Side-chain swaps in a minibinder against a dinitrogenase cofactor biosynthesis domain

A loop leucine, flanked by serine and histidine, stood out on the target, a dinitrogenase iron-molybdenum cofactor biosynthesis domain-containing protein from Pseudomonadota. Helices 1, 2 and 3 of a 75-residue minibinder met around it in the starting design. All structures and binding effects described here were computed, not measured.

Target sequence: MKIAVTSQNFRTVTAHAGKTRRFLIFDISCPCSPREVDRLDLGKEMSFHEFRGSLHPIDGVAALITGGAGEGFRVRMAQRGIELIVTGETDPVQAVIDYTQGIVKPALPHDEHEHRH

Starting binder: MSARARRLERVYRENPRNFFETIGKLLRSNPGVLQRNFGMSRRDLRRFRRLIRRYRRGELSAEAVFRAMLRVLSQ

Predicted starting complex, target first:
């Protein structure tokens, strides 16, 4: 089973899932010890903000973990069979461990107040 | 042409610039996606891997590789 993490710097869990083109890919065959098995560093046209194709390098992951996602992104991931996890955890390995344990830490505060919700 | 070959052609036409990189990454990290989406056997996956390697080495043009992939899926 593969889990993706949005990570523009390849070091931390980053937000803006629809604009990201960089992902860490973890294998969780051993849930207690996630193993990074790949990194995706894609062209800008492969971010979901721009991408509209039917086949993407992220396809086949069970879940995508991110620090934040734009409107409608969760629906697009669900249409691809990918569960979206929005977390406040910033360490990618810990975020994957949290996922295997069914734990989702609240997302960190940011400019969400400008949403006018 | 088979249904699965027509599906591959549709994927190619959606994004020809990124097609071979996308296929290559899936062959390496998530080949089950190709098996489910295109009904590919393990033998089909091996044939795609060989075609991607020849493309990267410049031994075949993009068009030749794509046509060969369609032939694999038209069996």
């Amino acid at each position: 089973m593969k889990i993706a993490v949005t990570s523009q710097n390849f070091r931390t869990v980053t937000a803006h899932a629809g604009k990201t083109r960089r992902f860490l890919i973890f294998d969780i065959s051993c849930p207690c010890s996630p193993r990074e098995v790949d990194r995706l560093d894609l062209g800008k046209e492969m971010s979901f903000h721009e991408f509209r194709g039917s086949l993407h390098p992220i396809d086949g992951v069970a879940a995508l973990i991110t620090g934040g996602a734009g409107e409608g992104f969760r629906v697009r991931m669900a249409q691809r069979g990918i569960e979206l996890i929005v977390t406040g955890e910033t360490d990618p390995v810990q975020a994957v461990i949290d996922y295997t344990q069914g734990i989702v830490k609240p997302a960190l505060p940011h400019d969400e107040h400008e949403h006018r919700h | 042409m088979s249904a699965r070959a027509r599906r591959l052609e549709r994927v190619y036409r959606e994004n020809p610039r990124n097609f071979f990189e996308t296929i290559g990454k899936l062959l390496r990290s998530n080949p089950g996606v190709l098996q489910r989406n295109f009904g590919m056997s393990r033998r089909d996956l091996r044939r795609f891997r060989r075609l991607i390697r020849r493309y990267r080495r410049g031994e075949l043009s993009a068009e030749a590789v794509f046509r060969a992939m369609l032939r694999v899926l038209s069996q």

Each round made one or more swaps in the baseline, the best binder up to that point.

Round 1 tested L26H in helix 2, where leucine lay against target L55 and P57. The swap was expected to weaken binding and was dropped. Histidine kept those contacts, reached target D59 and hydrogen-bonded to the H56 backbone. However, binder N30 lost its hold on target D59 and G60, which may have outweighed the gain.

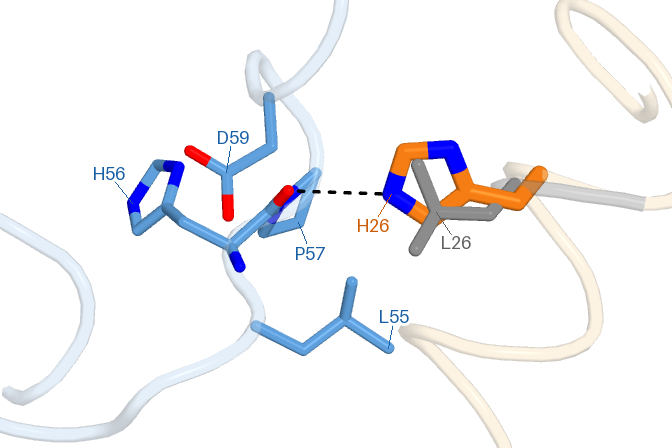
L26H, with the old side chain gray, the new one orange, and target L55, H56, P57 and D59 blue. Throughout, dashed lines are the polar contacts of just the one model drawn; some don't hold up in repeat predictions, and the text doesn't count them.

Round 2 tested R17E, at a helix 2 position with no steady target contact. Predicted binding was about unchanged, and arginine stayed. The glutamate sat near the like charge of target E45, apparently at little cost.

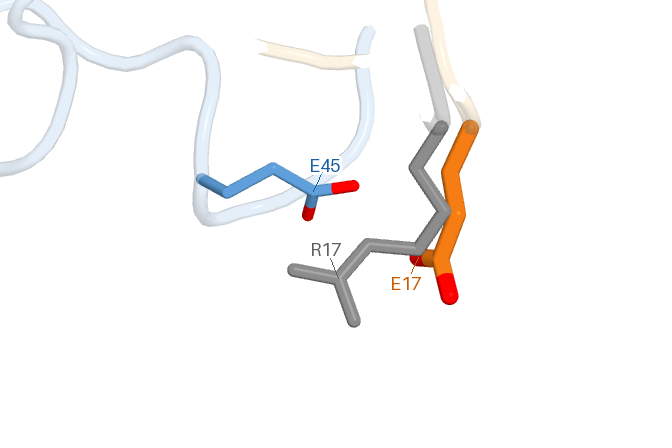
R17E beside target E45.

Round 3 combined V11N in helix 1, L26H, and L34V in helix 3. Binder V11 and L26 rested on target L55, which L34 only grazed. The model indicated a much weaker interface, and the baseline stood. The variant could not be placed reliably, possibly because the nonpolar cover around target L55 had thinned.

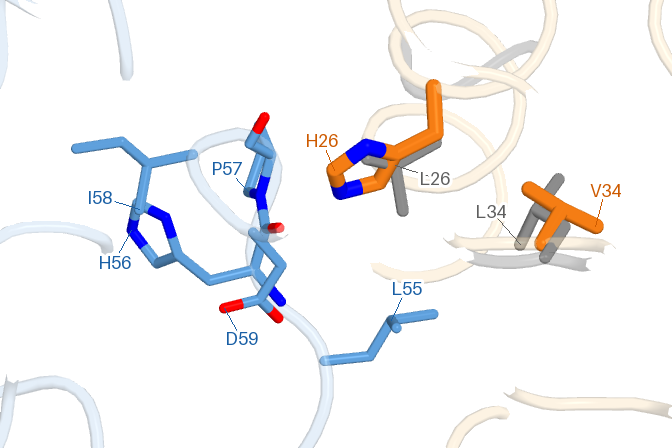
L26H and L34V overlaid on the earlier pose, with target L55 through D59.

Round 4 tested T22W in helix 2, where threonine fitted against target L55, H56 and P57. Tryptophan was expected to make binding far weaker and was discarded. No dependable binding geometry emerged; the large ring probably did not fit the space threonine had occupied.

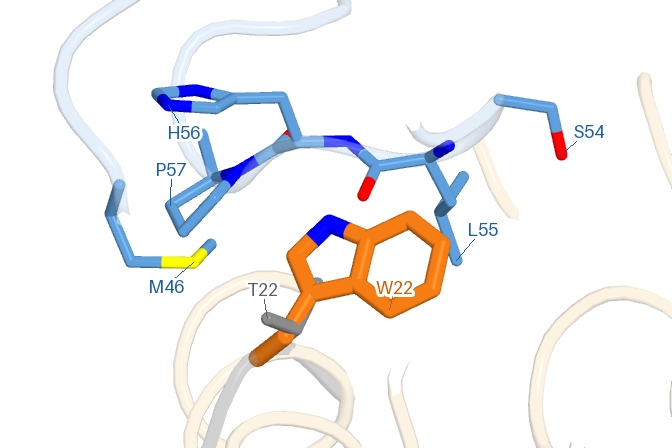
T22W overlaid on the earlier pose, with target M46 and S54 through P57.

Round 5 tested E14G in helix 1, where glutamate hydrogen-bonded to the backbone and side chain of target S54. The prediction was much weaker binding, so glutamate stayed. Glycine made no steady contact, suggesting that those bonds mattered, although it may also have loosened the helix.

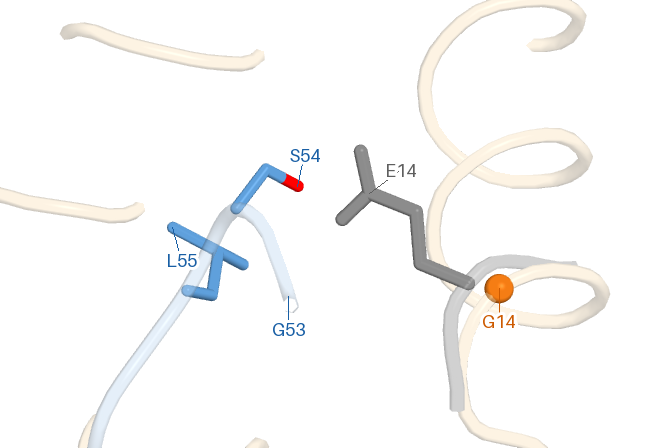
E14G beside target G53, S54 and L55.

Round 6 combined L26H and S29N in helix 2 with N30S in the following loop. The leucine had touched target L55 and P57, the serine's backbone had bonded to target K2, and the asparagine had engaged target D59 and G60. The model indicated a stronger interface, and this became the baseline. Histidine again bonded to the target H56 backbone, N29 added a hydrogen bond to target D38, and S30 only brushed target D59. Binder K25 also gained a salt bridge to target D38. Since L26H alone had been unfavorable, the gain probably depended on one or both accompanying swaps.

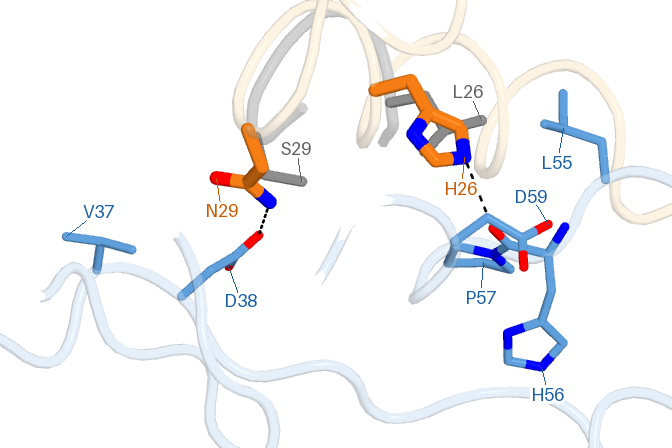
L26H and S29N with target V37, D38, L55, H56, P57 and D59.

Round 7 tested N18G in helix 2, where asparagine bonded to target E45 and lay against M46. The swap was expected to weaken binding and was not kept. Glycine scarcely reached either residue, a loss that a new contact between binder N15 and target F51 apparently did not offset.

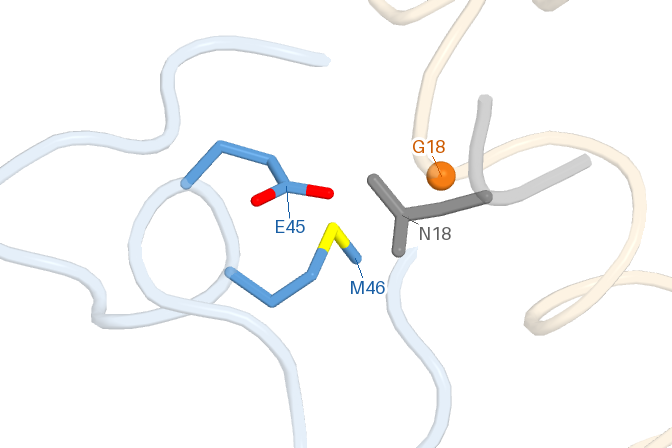
N18G beside target E45 and M46.

Round 8 combined T22W and K25R in helix 2 with F38V in helix 3. The threonine and phenylalanine had touched target L55, while the lysine met target D38 and L40. Predicted binding fell sharply, and the baseline stood. The binder's placement was uncertain. T22W alone had done similar damage, so the other swaps could not be judged.

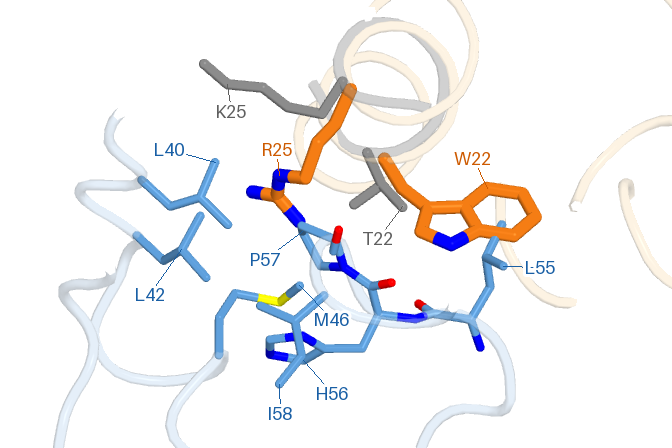
K25R and T22W overlaid on the earlier pose, with target L40, L42, M46 and L55 through I58.

Round 9 paired N18H with F38I, replacing side chains that contacted target E45 and M46, and target L55, respectively. The model indicated a much weaker interface, and both were dropped. With no reliable complex to inspect, the loss could not be traced to either swap.

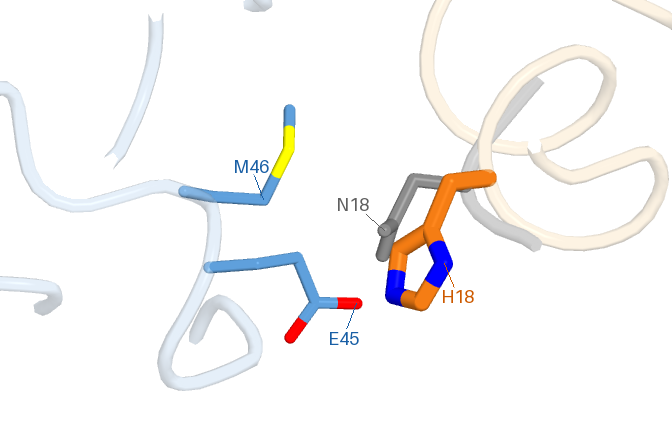
N18H overlaid on the earlier pose, with target E45 and M46.

Round 10 combined V11L, E14N and S30H. The valine had touched target L55, the glutamate had engaged target G53 and S54, and the serine had grazed target D59. The set was expected to make binding far weaker and was discarded. No trustworthy arrangement emerged, though the shorter asparagine may have been unable to reach target S54.

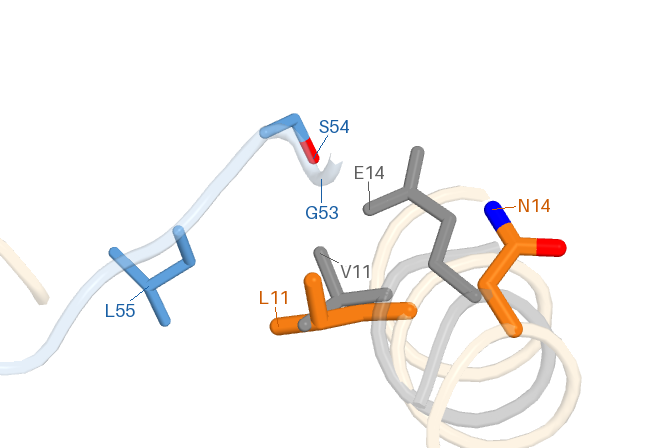
E14N and V11L overlaid on the earlier pose, with target G53, S54 and L55.

Round 11 combined E14H, H26M and L34V. The glutamate had bonded to target S54 and the histidine to target H56, while the leucine skimmed target L55. The prediction was much weaker binding, leaving the baseline in place. New contacts could not be assigned, but removing those hydrogen-bonding partners was a plausible cause.

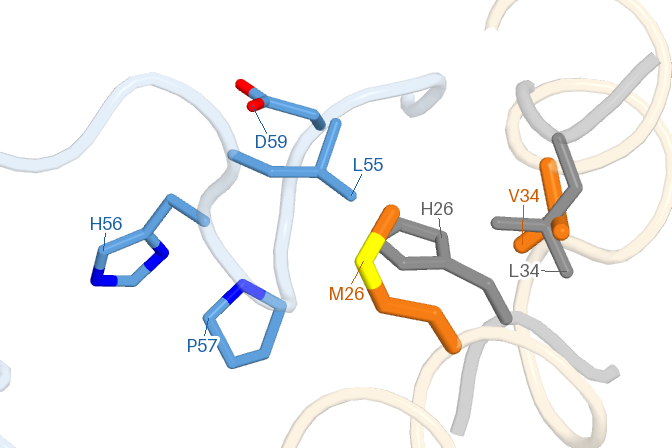
H26M and L34V with target L55, H56, P57 and D59.

Round 12 combined T22R, H26Y and S30Y, at positions facing the target loop from L55 to D59. The model indicated a much weaker interface, and none was kept. The binder found no convincing position. Every replacement was larger than the residue it displaced, so crowding was a likely explanation.

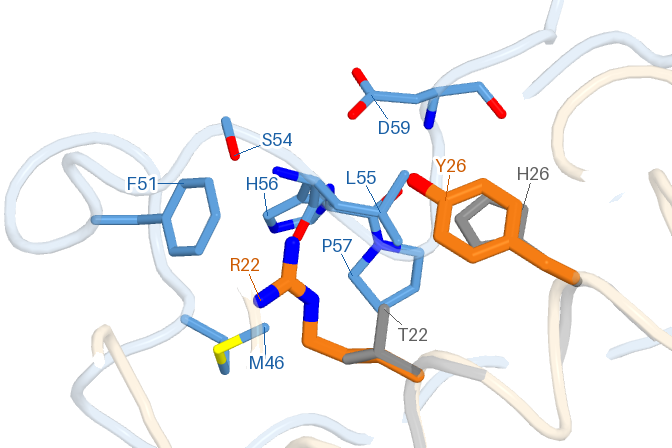
H26Y and T22R overlaid on the earlier pose, with target M46, F51, S54 through P57, and D59.

Round 13 paired E21Q in helix 2 with N37K in helix 3. The glutamate had only brushed target D41 and L42, and the asparagine had no steady contact. The pair was expected to tighten binding and entered the baseline. Q21 hydrogen-bonded to the target D41 backbone, while K37 bonded to the target S54 backbone and lay along S54 and L55. Both new side chains can donate hydrogen bonds, and both shifted the binder's charge to suit an acidic site, but their contributions were not separated.

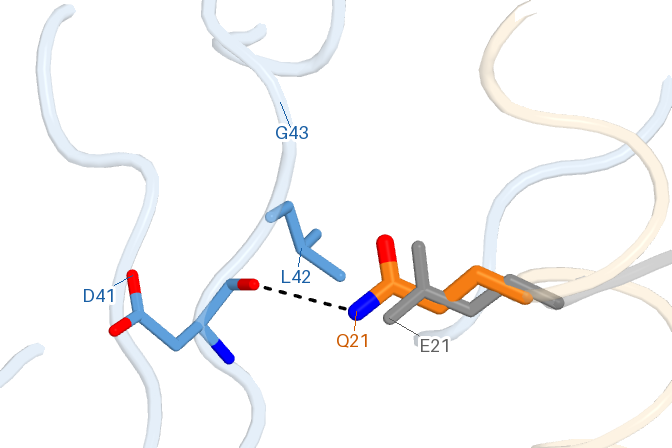
E21Q beside target D41, L42 and G43.

Round 14 tested E14D, shortening the side chain that touched target G53 and bonded to S54. Predicted binding fell sharply, and glutamate stayed. Aspartate kept the charge and the G53 contact but lost the bonds to S54. Together with E14G, this suggested that the position needed reach and that charge alone was insufficient.

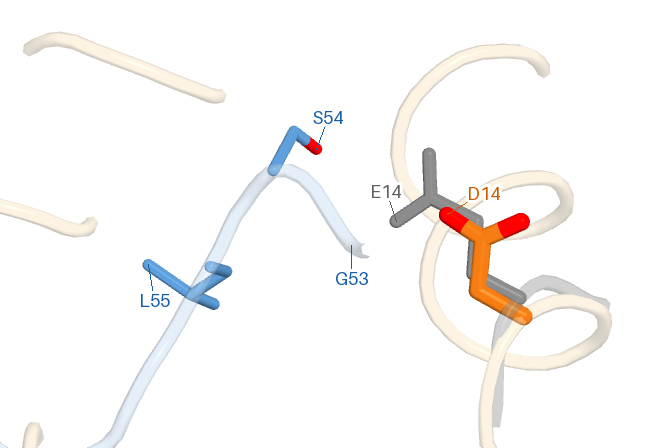
E14D beside target G53, S54 and L55.

Round 15 tested K25I. The lysine had formed a salt bridge with target D38, bonded to the R39 backbone and touched L40. The model indicated a stronger interface, and the swap was carried forward. Isoleucine gave up the polar contacts and settled against target L40 and P57, while binder N18 gained a bond to the target K44 backbone. A branched hydrocarbon probably suited this nonpolar patch better than a flexible, charged chain.

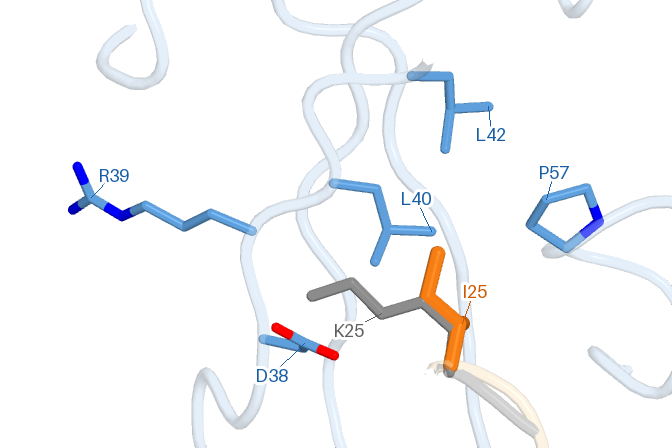
K25I with target D38, R39, L40, L42 and P57.

Round 16 paired V11R with R28K in helix 2. The valine had touched target L55, and the arginine had formed a salt bridge with target D38. The pair was expected to make binding far weaker and was dropped. K28 kept the bridge and added a bond to the target V37 backbone. R11 bonded to target S54, while binder E14 lost its contacts with target G53 and S54, suggesting that the new arginine had displaced it.

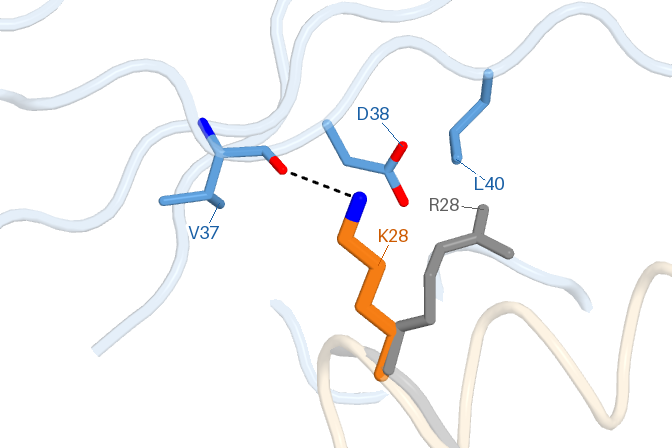
R28K beside target V37, D38 and L40.

Round 17 paired H26I with K37E, replacing side chains bonded to the backbones of target H56 and S54, respectively. Predicted binding was about unchanged, and the baseline stood. Isoleucine still touched target L55 and P57, but both bonds were lost and E37 made no steady contact. Gains elsewhere, including a salt bridge from binder R17 to target E45, may have compensated.

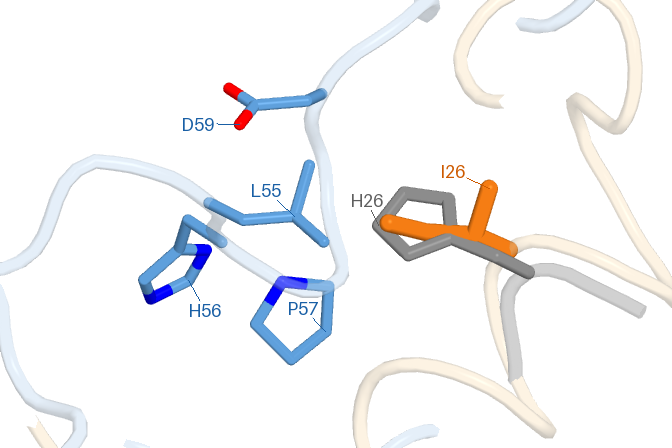
H26I with target L55, H56, P57 and D59.

Round 18 paired N15G, in the loop after helix 1, with N29R. Binder N15 had lightly touched target E45, M46, F51 and G53, and N29 had bonded to target D38. The model indicated a weaker interface, and neither swap was kept. R29 formed a salt bridge with target D38, but glycine made no steady contact, and binder N18 and Q21 lost bonds to the backbones of target K44 and D41. Those losses may have outweighed the bridge.

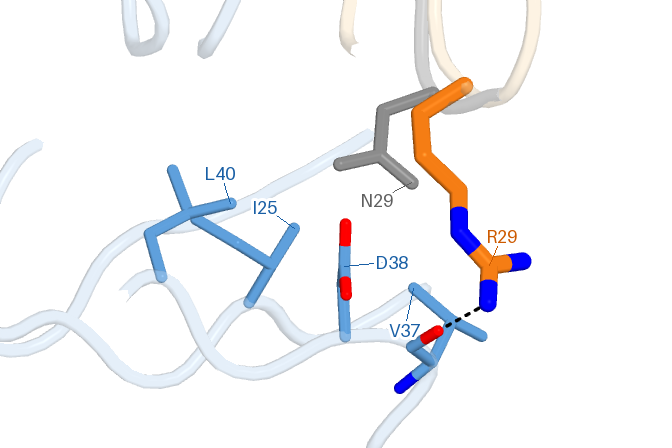
N29R with target I25, V37, D38 and L40.

Round 19 combined N15F, Q21Y and H26W. The asparagine had grazed the target around F51, the glutamine had bonded to the backbones of target D41 and G43, and the histidine to that of H56. The set was expected to make binding far weaker and was discarded. F15 met target F51 and G53, while Y21 and W26 kept the bonds to target D41 and H56. The rings may have shifted the binder, since its N18, T22 and K37 each lost an interaction, but the contacts did not clearly explain so large a drop.

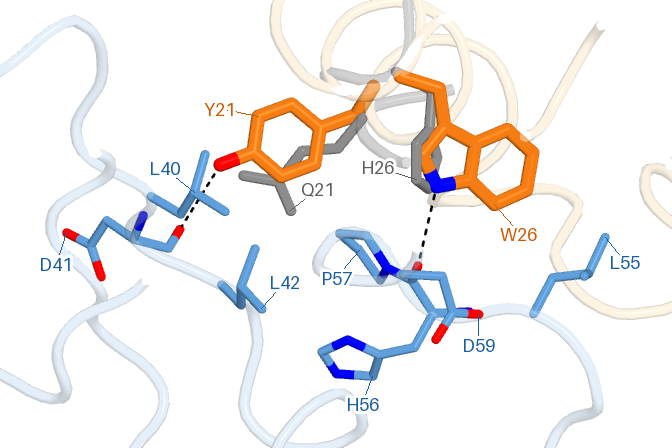
H26W and Q21Y with target L40 through L42, L55 through P57, and D59.

The best design was the baseline set in round 15, carrying E21Q, K25I, L26H, S29N, N30S and N37K. Its interface was modelled with confidence, and its predicted binding was far better than that of the starting design.

Final binder: MSARARRLERVYRENPRNFFQTIGIHLRNSPGVLQRKFGMSRRDLRRFRRLIRRYRRGELSAEAVFRAMLRVLSQ

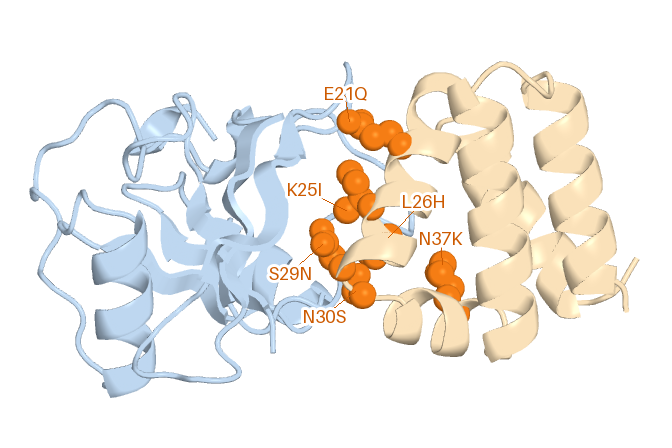
The final complex, with the target pale blue, the binder pale orange and side chains that differ from the start as orange spheres.

Overall, the predictions favored a close, largely nonpolar fit around target L55, P57 and L40, supplied by binder V11, a compact T22, an aliphatic I25 and an aromatic F38. The clearest polar requirements were glutamate at binder position 14, long enough to bond to target S54, and asparagine rather than glycine at 18, beside target K44 and M46. Binder Q21, H26 and K37 bonded to the target backbone, while R28 and N29 engaged target D38. Support for these came only from combined swaps, and H26 and K37 could be replaced together at little predicted cost. The predictions disfavored shortening or displacing binder E14, placing bulky residues at position 22, and introducing several large rings at once, even where these made new contacts.